The target is an EfeO-type cupredoxin-like domain-containing protein from Pseudomonadota.

Target sequence: MFPTALVLALFLATGPAQAADPELSLVIKNHRFEPAELRVPAGRRVKLSVHNQDATPEEFDSFSLNREKVIPGGSRATIFIGPLKPGTYEFIGEYNAATAKGVVIAE

Starting nanobody, numbered sequentially rather than by an antibody scheme: EVQLVESGGGVVQPGGSLRLSCVASRIQISTSWMAWYRQTPGNQRDWLATIDIDGRTYYADSVKGRFTVSRDNAKNTVYLQMNSLRPEDTALYYCRDDWYDYWGQGTLVTVSS

The two are predicted to dock like this:
């Protein structure tokens, strides 16, 4: 006689409040940022999730955003930006500045 | 340590008004971006309003025209004036330093008939 099969109930926990920061995605591929233009709400802190899909490292670099972050090849990183006043904020990939360019538009 | 202490919550009828206060210690609000959020059970905290270091204000569409954020740097205090309150404004209201990521513990606002 075999034992009765146990029914496994997997309850997804509906967690309490999470941080309210809006989240955007950014991909590095072929030494370029995708998208090259990020629209964010002015006056709010924003979580930027960066996935470097290239095998080589890249550096998200922006003087106007006051951010500098190396993302190893194949890796993900989180970059917090803002809160920002309305405006346009340029960023580059320091290791591939000729191709890896983008802007954050706060509005 | 840094503390943000909200007060001024309570029970109010629809159409009523409340003024919330957030007193900061161990930081100066004049050098930071201060914000108000609210939360209902089981939901994420919703952004409502921000005041920047220059005194410029920013509002969520859901509260624009009804809520006003302000501050008194001498008292190290941020305010949220809430007018024309609706039952859906019932929530726990939080003060946040958005620049350094500090939260208060919240003050409860209940809007009920």
């Amino acid at each position: 006689m075999f034992p009765t099969a146990l029914v496994l109930a997997l309850f997804l926990a509906t967690g309490p409040a999470q941080a309210a920061d809006p989240e955007l995605s950014l991909v590095i591929k072929n030494h370029r940022f995708e998208p090259a233009e990020l629209r964010v709400p002015a006056g709010r802190r924003v979580k930027l999730s960066v996935h470097n899909q290239d095998a080589t490292p890249e550096e998200f670099d922006s003087f106007s955003l006051n951010r500098e972050k190396v993302i190893p090849g194949g890796s993900r990183a989180t970059i917090f930006i803002g809160p920002l006043k309305p405006g346009t904020y340029e960023f580059i990939g320091e290791y591939n500045a000729a191709t890896a360019k983008g802007v954050v538009i706060a509005e | 340590e840094v503390q943000l202490v909200e007060s001024g919550g309570g029970v109010v009828q629809p159409g009523g008004s409340l003024r919330l206060s957030c007193v900061a210690s161990r930081i100066q609000i004049s050098t930071s971006w201060m914000a108000w959020y609210r939360q209902t059970p089981g939901n994420q905290r919703d952004w409502l309003a921000t005041i920047d270091i220059d005194g410029r204000t920013y509002y969520a569409d859901s509260v624009k025209g009804r809520f006003t954020v302000s501050r008194d740097n001498a008292k190290n205090t941020v305010y949220l004036q809430m007018n024309s309150l609706r039952p859906e404004d019932t929530a726990l209201y939080y003060c946040r330093d958005d620049w350094y990521d500090y939260w208060g513990q919240g003050t409860l606002v209940t809007v009920s008939s």

All structures and effects on binding here are computational predictions, not measurements.

## Candidate 1: I53D

Problem: If the binder carries I53D, does its predicted binding get stronger?

Solution: Yes, it does, and this becomes the incumbent, the best design so far. In CDR2, I53 has no stable partner, whereas D53 forms a salt bridge with target K85. That lysine already pairs with binder D54 and seems to welcome another negative charge. Binder Q44 also gains contact with target A20.

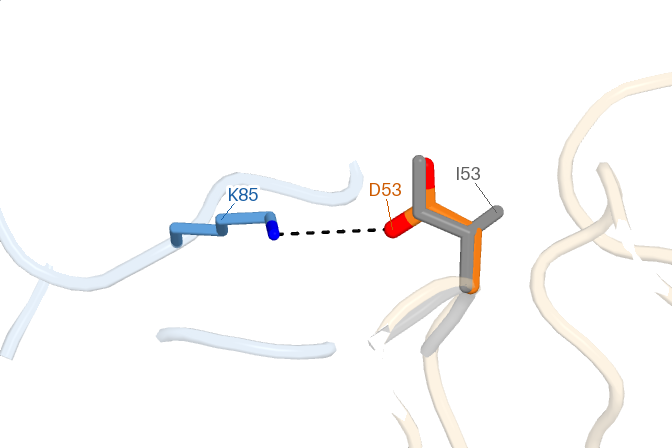
I53D beside target K85, with the old side chain gray, the new one orange and the target blue. Throughout, dashed lines are the polar contacts of just the one model drawn; the text goes by what most predictions agree on, which may be fewer bonds.

## Candidate 2: Y58L

Problem: Does Y58L leave modelled binding intact?

Solution: No, it impairs it severely. Y58 in CDR2 rests against target A42 and G43, and with leucine the binder cannot be placed reliably. A flat ring probably covers these small residues better than a branched chain.

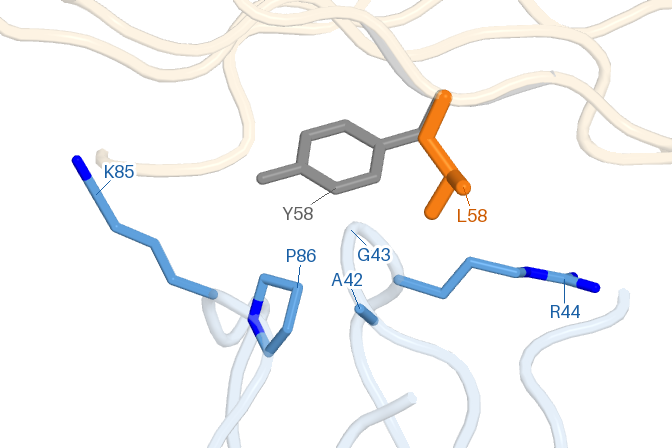
Y58L overlaid on the earlier pose, with target A42, G43 and P86.

## Candidate 3: Y58H and D101Y

Problem: Are Y58H and D101Y together bad news for predicted binding?

Solution: Yes, very bad news. They replace the tyrosine against target A42 and G43 and the CDR3 acid paired with target R45. No convincing complex emerges, and this pair alone cannot show which swap is responsible.

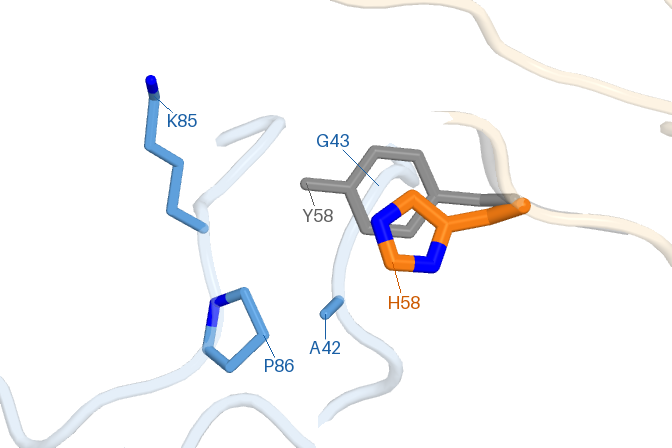
Y58H overlaid on the earlier pose, with target A42, G43 and P86.

## Candidate 4: W33F

Problem: With W33F, is the binder expected to hold more tightly?

Solution: Yes, and the swap joins I53D in the incumbent. W33 in CDR1 lies against target P83, L84 and K85. Phenylalanine keeps these contacts and adds G43, suggesting that the smaller aromatic ring settles more comfortably between the target's loops.

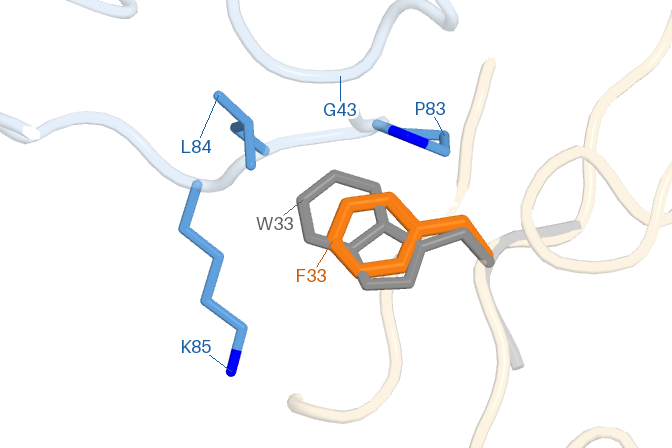
W33F with target G43, P83, L84 and K85.

## Candidate 5: D53L and R56L

Problem: Does predicted binding come through D53L and R56L unharmed?

Solution: No, it weakens. L53 still touches target K85 but cannot form a salt bridge, and L56 gives up the arginine's glancing contact with target K85 and P86. Binder F33 also loses target K85. The missing charge pair is a plausible cause, though neither swap is isolated.

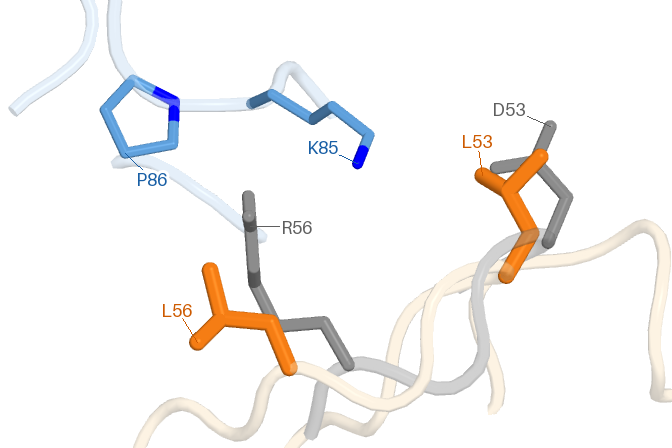
D53L and R56L with target K85 and P86.

## Candidate 6: D101W

Problem: Is D101W bad news for computed binding?

Solution: Yes, it is. Tryptophan still lies against target R45, but the aspartate's salt bridge is gone, as is the one between binder R96 and target D21. A bulky neutral ring appears to disturb this cluster of charges.

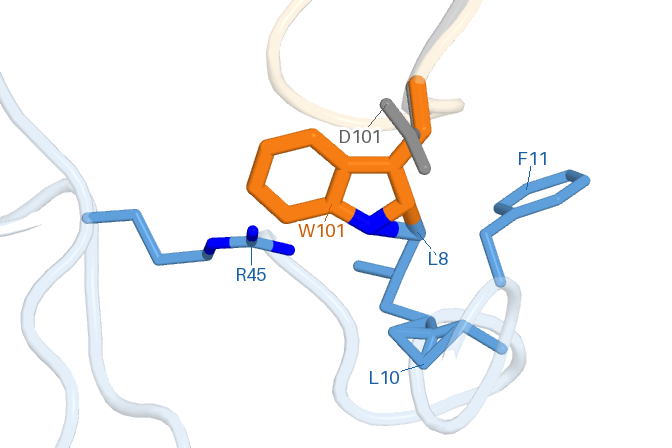
D101W with target L8, L10, F11 and R45.

## Candidate 7: Y58W and D98E

Problem: If the binder carries Y58W and D98E, does predicted binding strengthen?

Solution: No, it stays about the same, and the incumbent stands. The binder shifts, with W58 keeping target A42 and G43 but losing P86. In CDR3, E98 retains the aspartate's contact with target P83 and backbone hydrogen bond to target R45. A large aromatic ring at 58 seems acceptable, at least in this pairing.

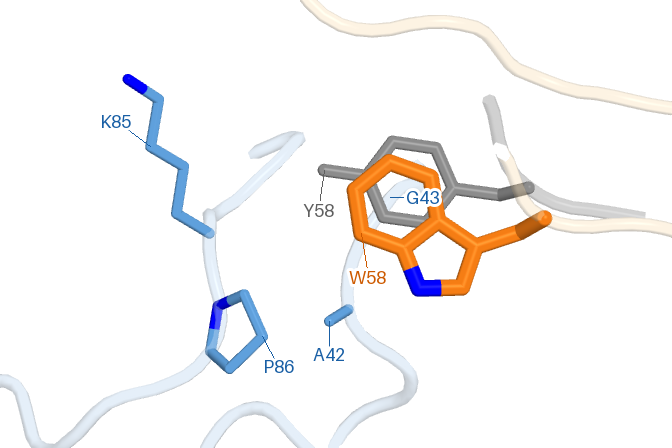
Y58W with target A42, G43, K85 and P86.

## Candidate 8: Y58P

Problem: Does Y58P preserve modelled binding?

Solution: No, it damages it badly, leaving no dependable binding position. Proline removes the aromatic ring that covers target A42, G43 and P86, and may also distort the binder's backbone.

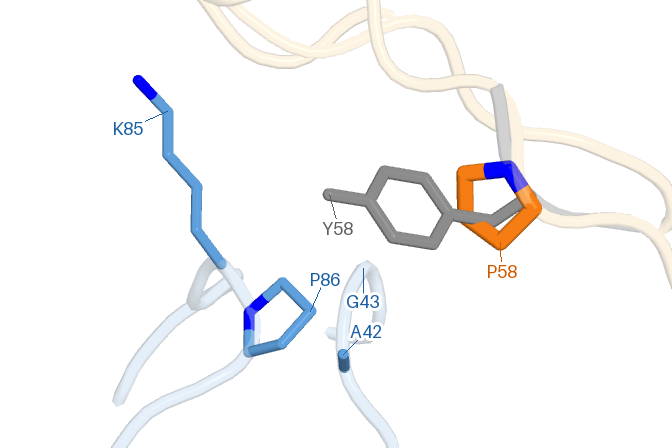
Y58P overlaid on the earlier pose, with target A42, G43 and P86.

## Candidate 9: F33I

Problem: Does F33I spell trouble for predicted binding?

Solution: Yes, serious trouble. F33 spans target G43 and P83 through K85, while the isoleucine version finds no clear fit. Being hydrophobic is apparently not enough here without a broad, flat face.

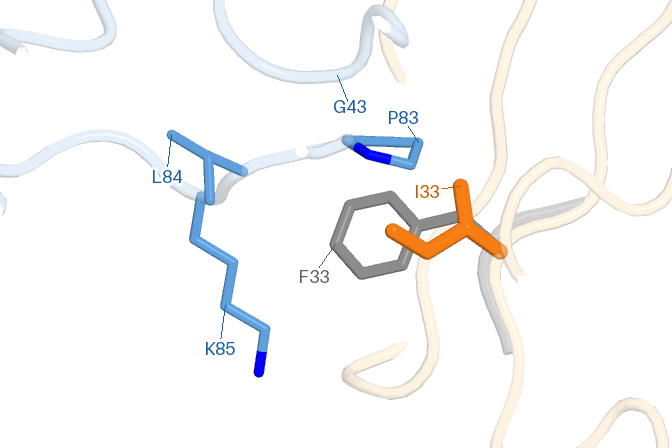
F33I overlaid on the earlier pose, with target G43 and P83 through K85.

## Candidate 10: D54Y and R56D

Problem: Would D54Y with R56D strengthen computed binding?

Solution: No, it weakens instead. Y54 leans on target K85 where the aspartate makes a salt bridge, and D56 loses the arginine's light touch on target K85 and P86. The new acid finds no steady partner, so the placement of the charge probably matters.

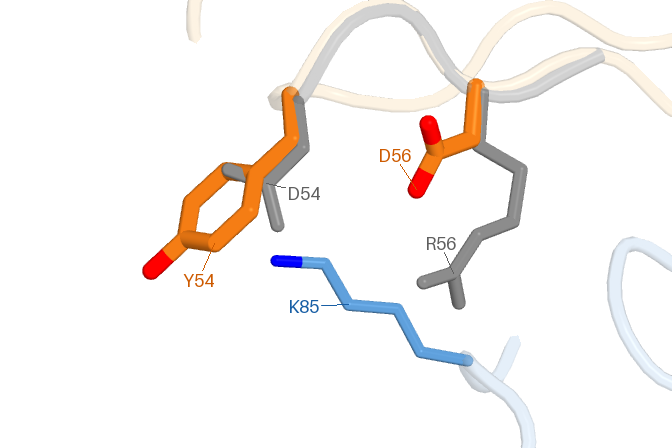
D54Y and R56D with target K85.

## Candidate 11: F33L and D52G

Problem: Do F33L and D52G leave predicted binding intact?

Solution: No, it falls sharply, and the binder's placement becomes uncertain. D52 only grazes target K85, whereas F33 sits against target G43 and P83 through K85. Losing the ring is the likelier cause given F33I, but glycine could also loosen CDR2.

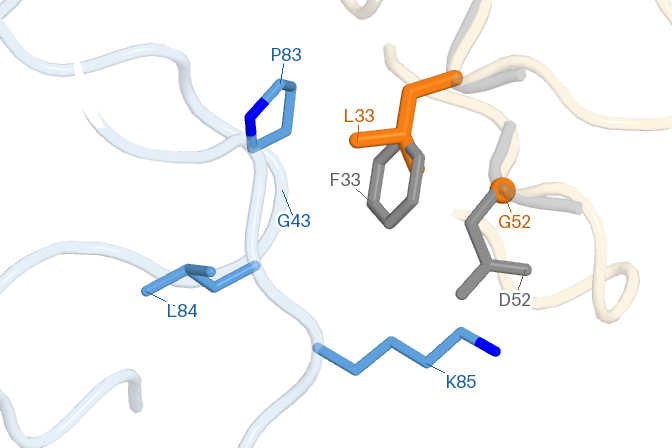
F33L and D52G overlaid on the earlier pose, with target G43 and P83 through K85.

## Candidate 12: D54I and Y58D

Problem: Is D54I with Y58D bad news for modelled binding?

Solution: Yes, very much so. The swaps remove both an acid paired with target K85 and the ring over target A42, G43 and P86. No reliable complex is predicted, and either loss could contribute.

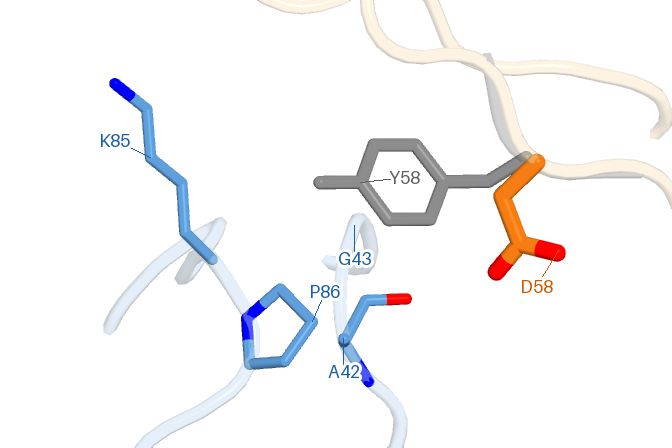
Y58D overlaid on the earlier pose, with target A42, G43 and P86.

## Candidate 13: Y58H

Problem: If the binder carries Y58H alone, is tighter binding expected?

Solution: No, far weaker binding is predicted, with no settled placement. This swap is therefore enough to produce a drop like that of candidate 3. Histidine is aromatic, but perhaps too small or polar to replace tyrosine against target A42, G43 and P86.

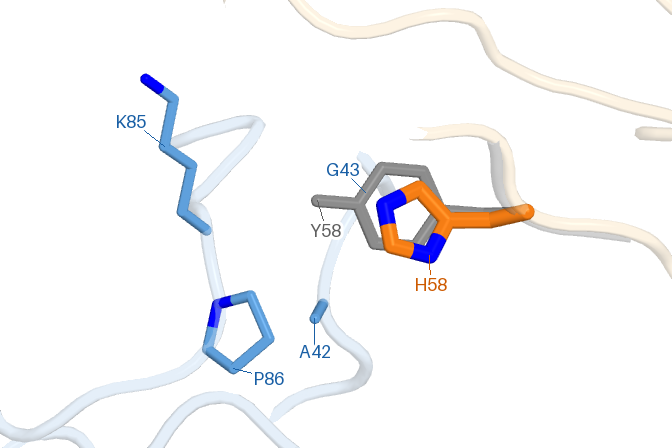
Y58H overlaid on the earlier pose, with target A42, G43 and P86.

## Candidate 14: R96H

Problem: Does R96H keep computed binding intact?

Solution: No, it impairs it greatly. R96 in CDR3 forms a salt bridge with target D21, while the shorter, mostly neutral histidine merely brushes target R45. The binder shifts, and its own R45 loses a backbone hydrogen bond with target Q18.

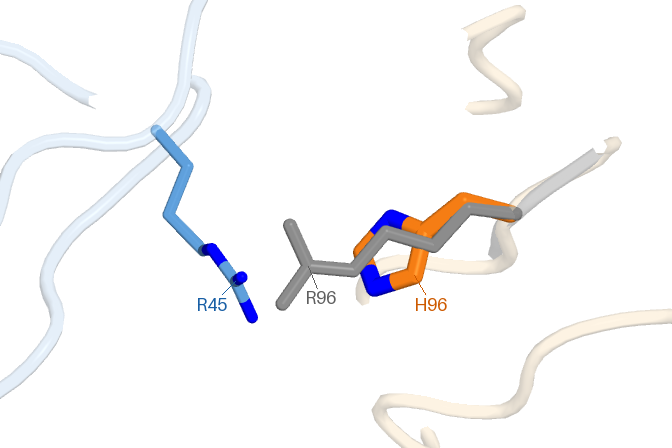
R96H with target R45.

## Candidate 15: R96K

Problem: Is R96K unwelcome news for predicted binding?

Solution: Yes, though less so than R96H. Lysine stays near the like charge of target R45 but loses the bridge to target D21. Binder D98 also loses its backbone hydrogen bond to target R45. Arginine's reach and forked tip seem to matter beyond its charge.

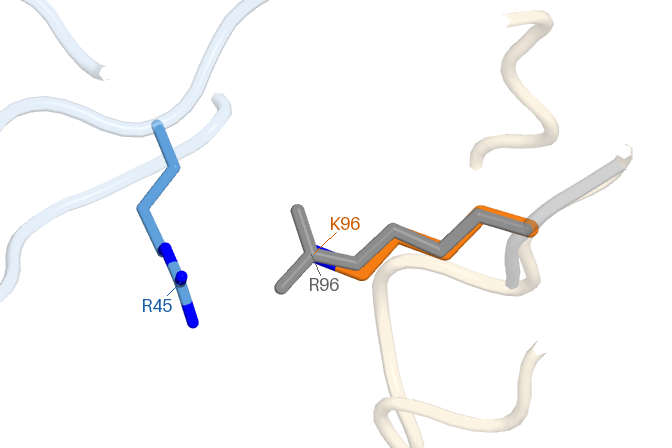
R96K with target R45.

## Candidate 16: Y58S

Problem: Would Y58S give stronger modelled binding?

Solution: No, it gets much weaker, and no credible arrangement emerges. Serine keeps a hydroxyl but is presumably too short to cover target A42, G43 and P86, which again points to tyrosine's ring.

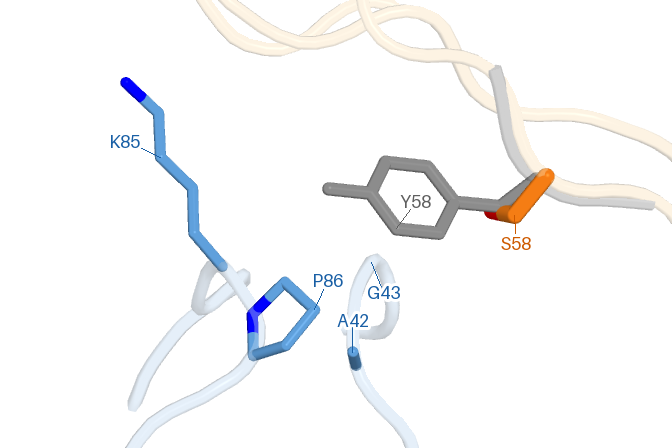
Y58S overlaid on the earlier pose, with target A42, G43 and P86.

## Candidate 17: D98Y and D101I

Problem: Does predicted binding hold up under D98Y and D101I?

Solution: No, it suffers heavily. Both aspartates engage target R45, D98 through a backbone hydrogen bond and D101 through a salt bridge. Added bulk or lost negative charge may be responsible, but the modelled complex is too uncertain to tell.

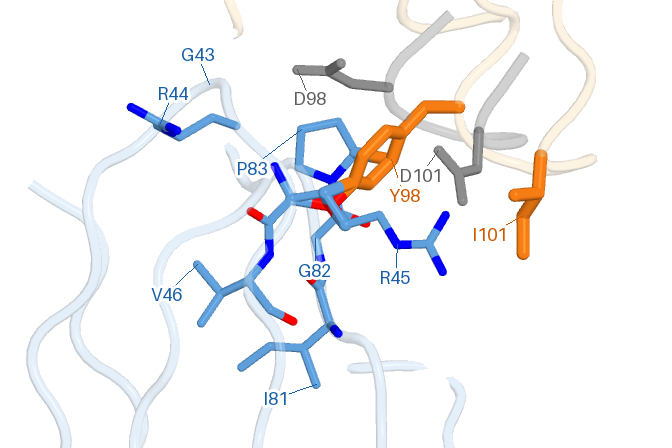
D98Y and D101I with target R44, R45, G82 and P83.

## Candidate 18: D98E and W99N

Problem: Are D98E and W99N bad news for predicted binding?

Solution: No, they are good news, and both enter the incumbent. E98 and N99 keep their predecessors' contact with target P83. Yet position 98 loses its backbone hydrogen bond to target R45, position 99 loses target G82, and binder D101 loses its salt bridge. The contacts do not explain the gain, and neither swap is tested alone.

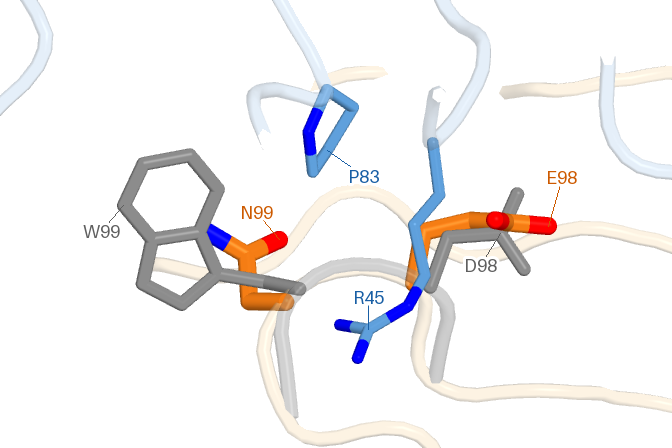
D98E and W99N with target R45 and P83.

## Candidate 19: T50K and Y58P

Problem: With T50K and Y58P, does computed binding get stronger?

Solution: No, it weakens drastically, without a trustworthy fit. The swaps replace the threonine that hydrogen bonds to the backbone of target G43 and the ring over target A42, G43 and P86. Y58P is very damaging alone, so the effect of T50K remains unknown.

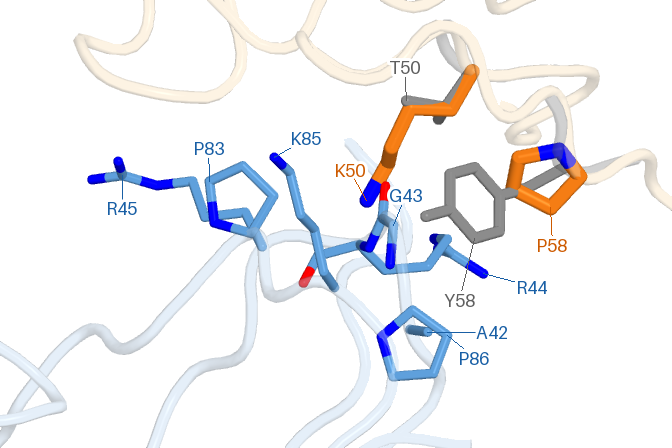
T50K and Y58P overlaid on the earlier pose, with target A42, G43 and P86.

## What the predictions favor

The best design is candidate 18, carrying W33F, I53D, D98E and W99N. Its predicted binding is far better than the starting nanobody's, with moderate confidence in the modelled interface.

Final sequence: EVQLVESGGGVVQPGGSLRLSCVASRIQISTSFMAWYRQTPGNQRDWLATIDDDGRTYYADSVKGRFTVSRDNAKNTVYLQMNSLRPEDTALYYCRDENYDYWGQGTLVTVSS

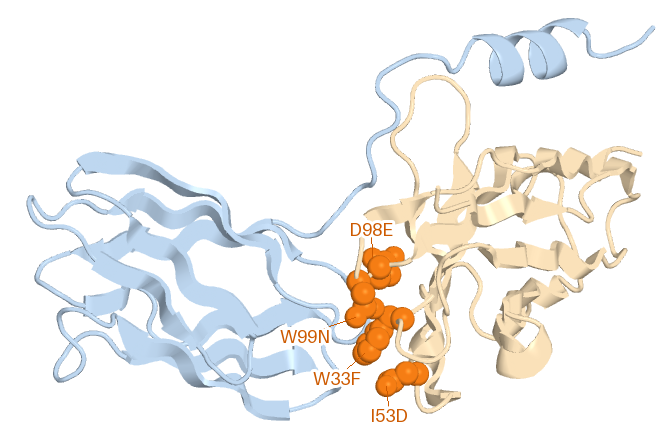
The final complex, with the target pale blue, the binder pale orange and the changed side chains as orange spheres.

The predictions favor aromatic rings against the target loops around G43 and P83 to P86. At binder position 33, phenylalanine does better than tryptophan and far better than isoleucine. Position 58 suits tyrosine, with tryptophan tolerated alongside D98E.

They also favor well-placed charges: aspartates at binder positions 53 and 54 for target K85, and arginine at 96 for target D21. Binder E98 and N99 do well together against target P83, and D101 is preferred to tryptophan beside target R45. The binder's framework, including Y37, Q44 and R45, meets target A17 to A20, though no swap tests those positions.

The changes to avoid, by these predictions, are small or nonaromatic side chains at 33 and 58, histidine at 58, lysine or histidine at 96, and hydrophobic replacements for the acids facing target K85 and R45.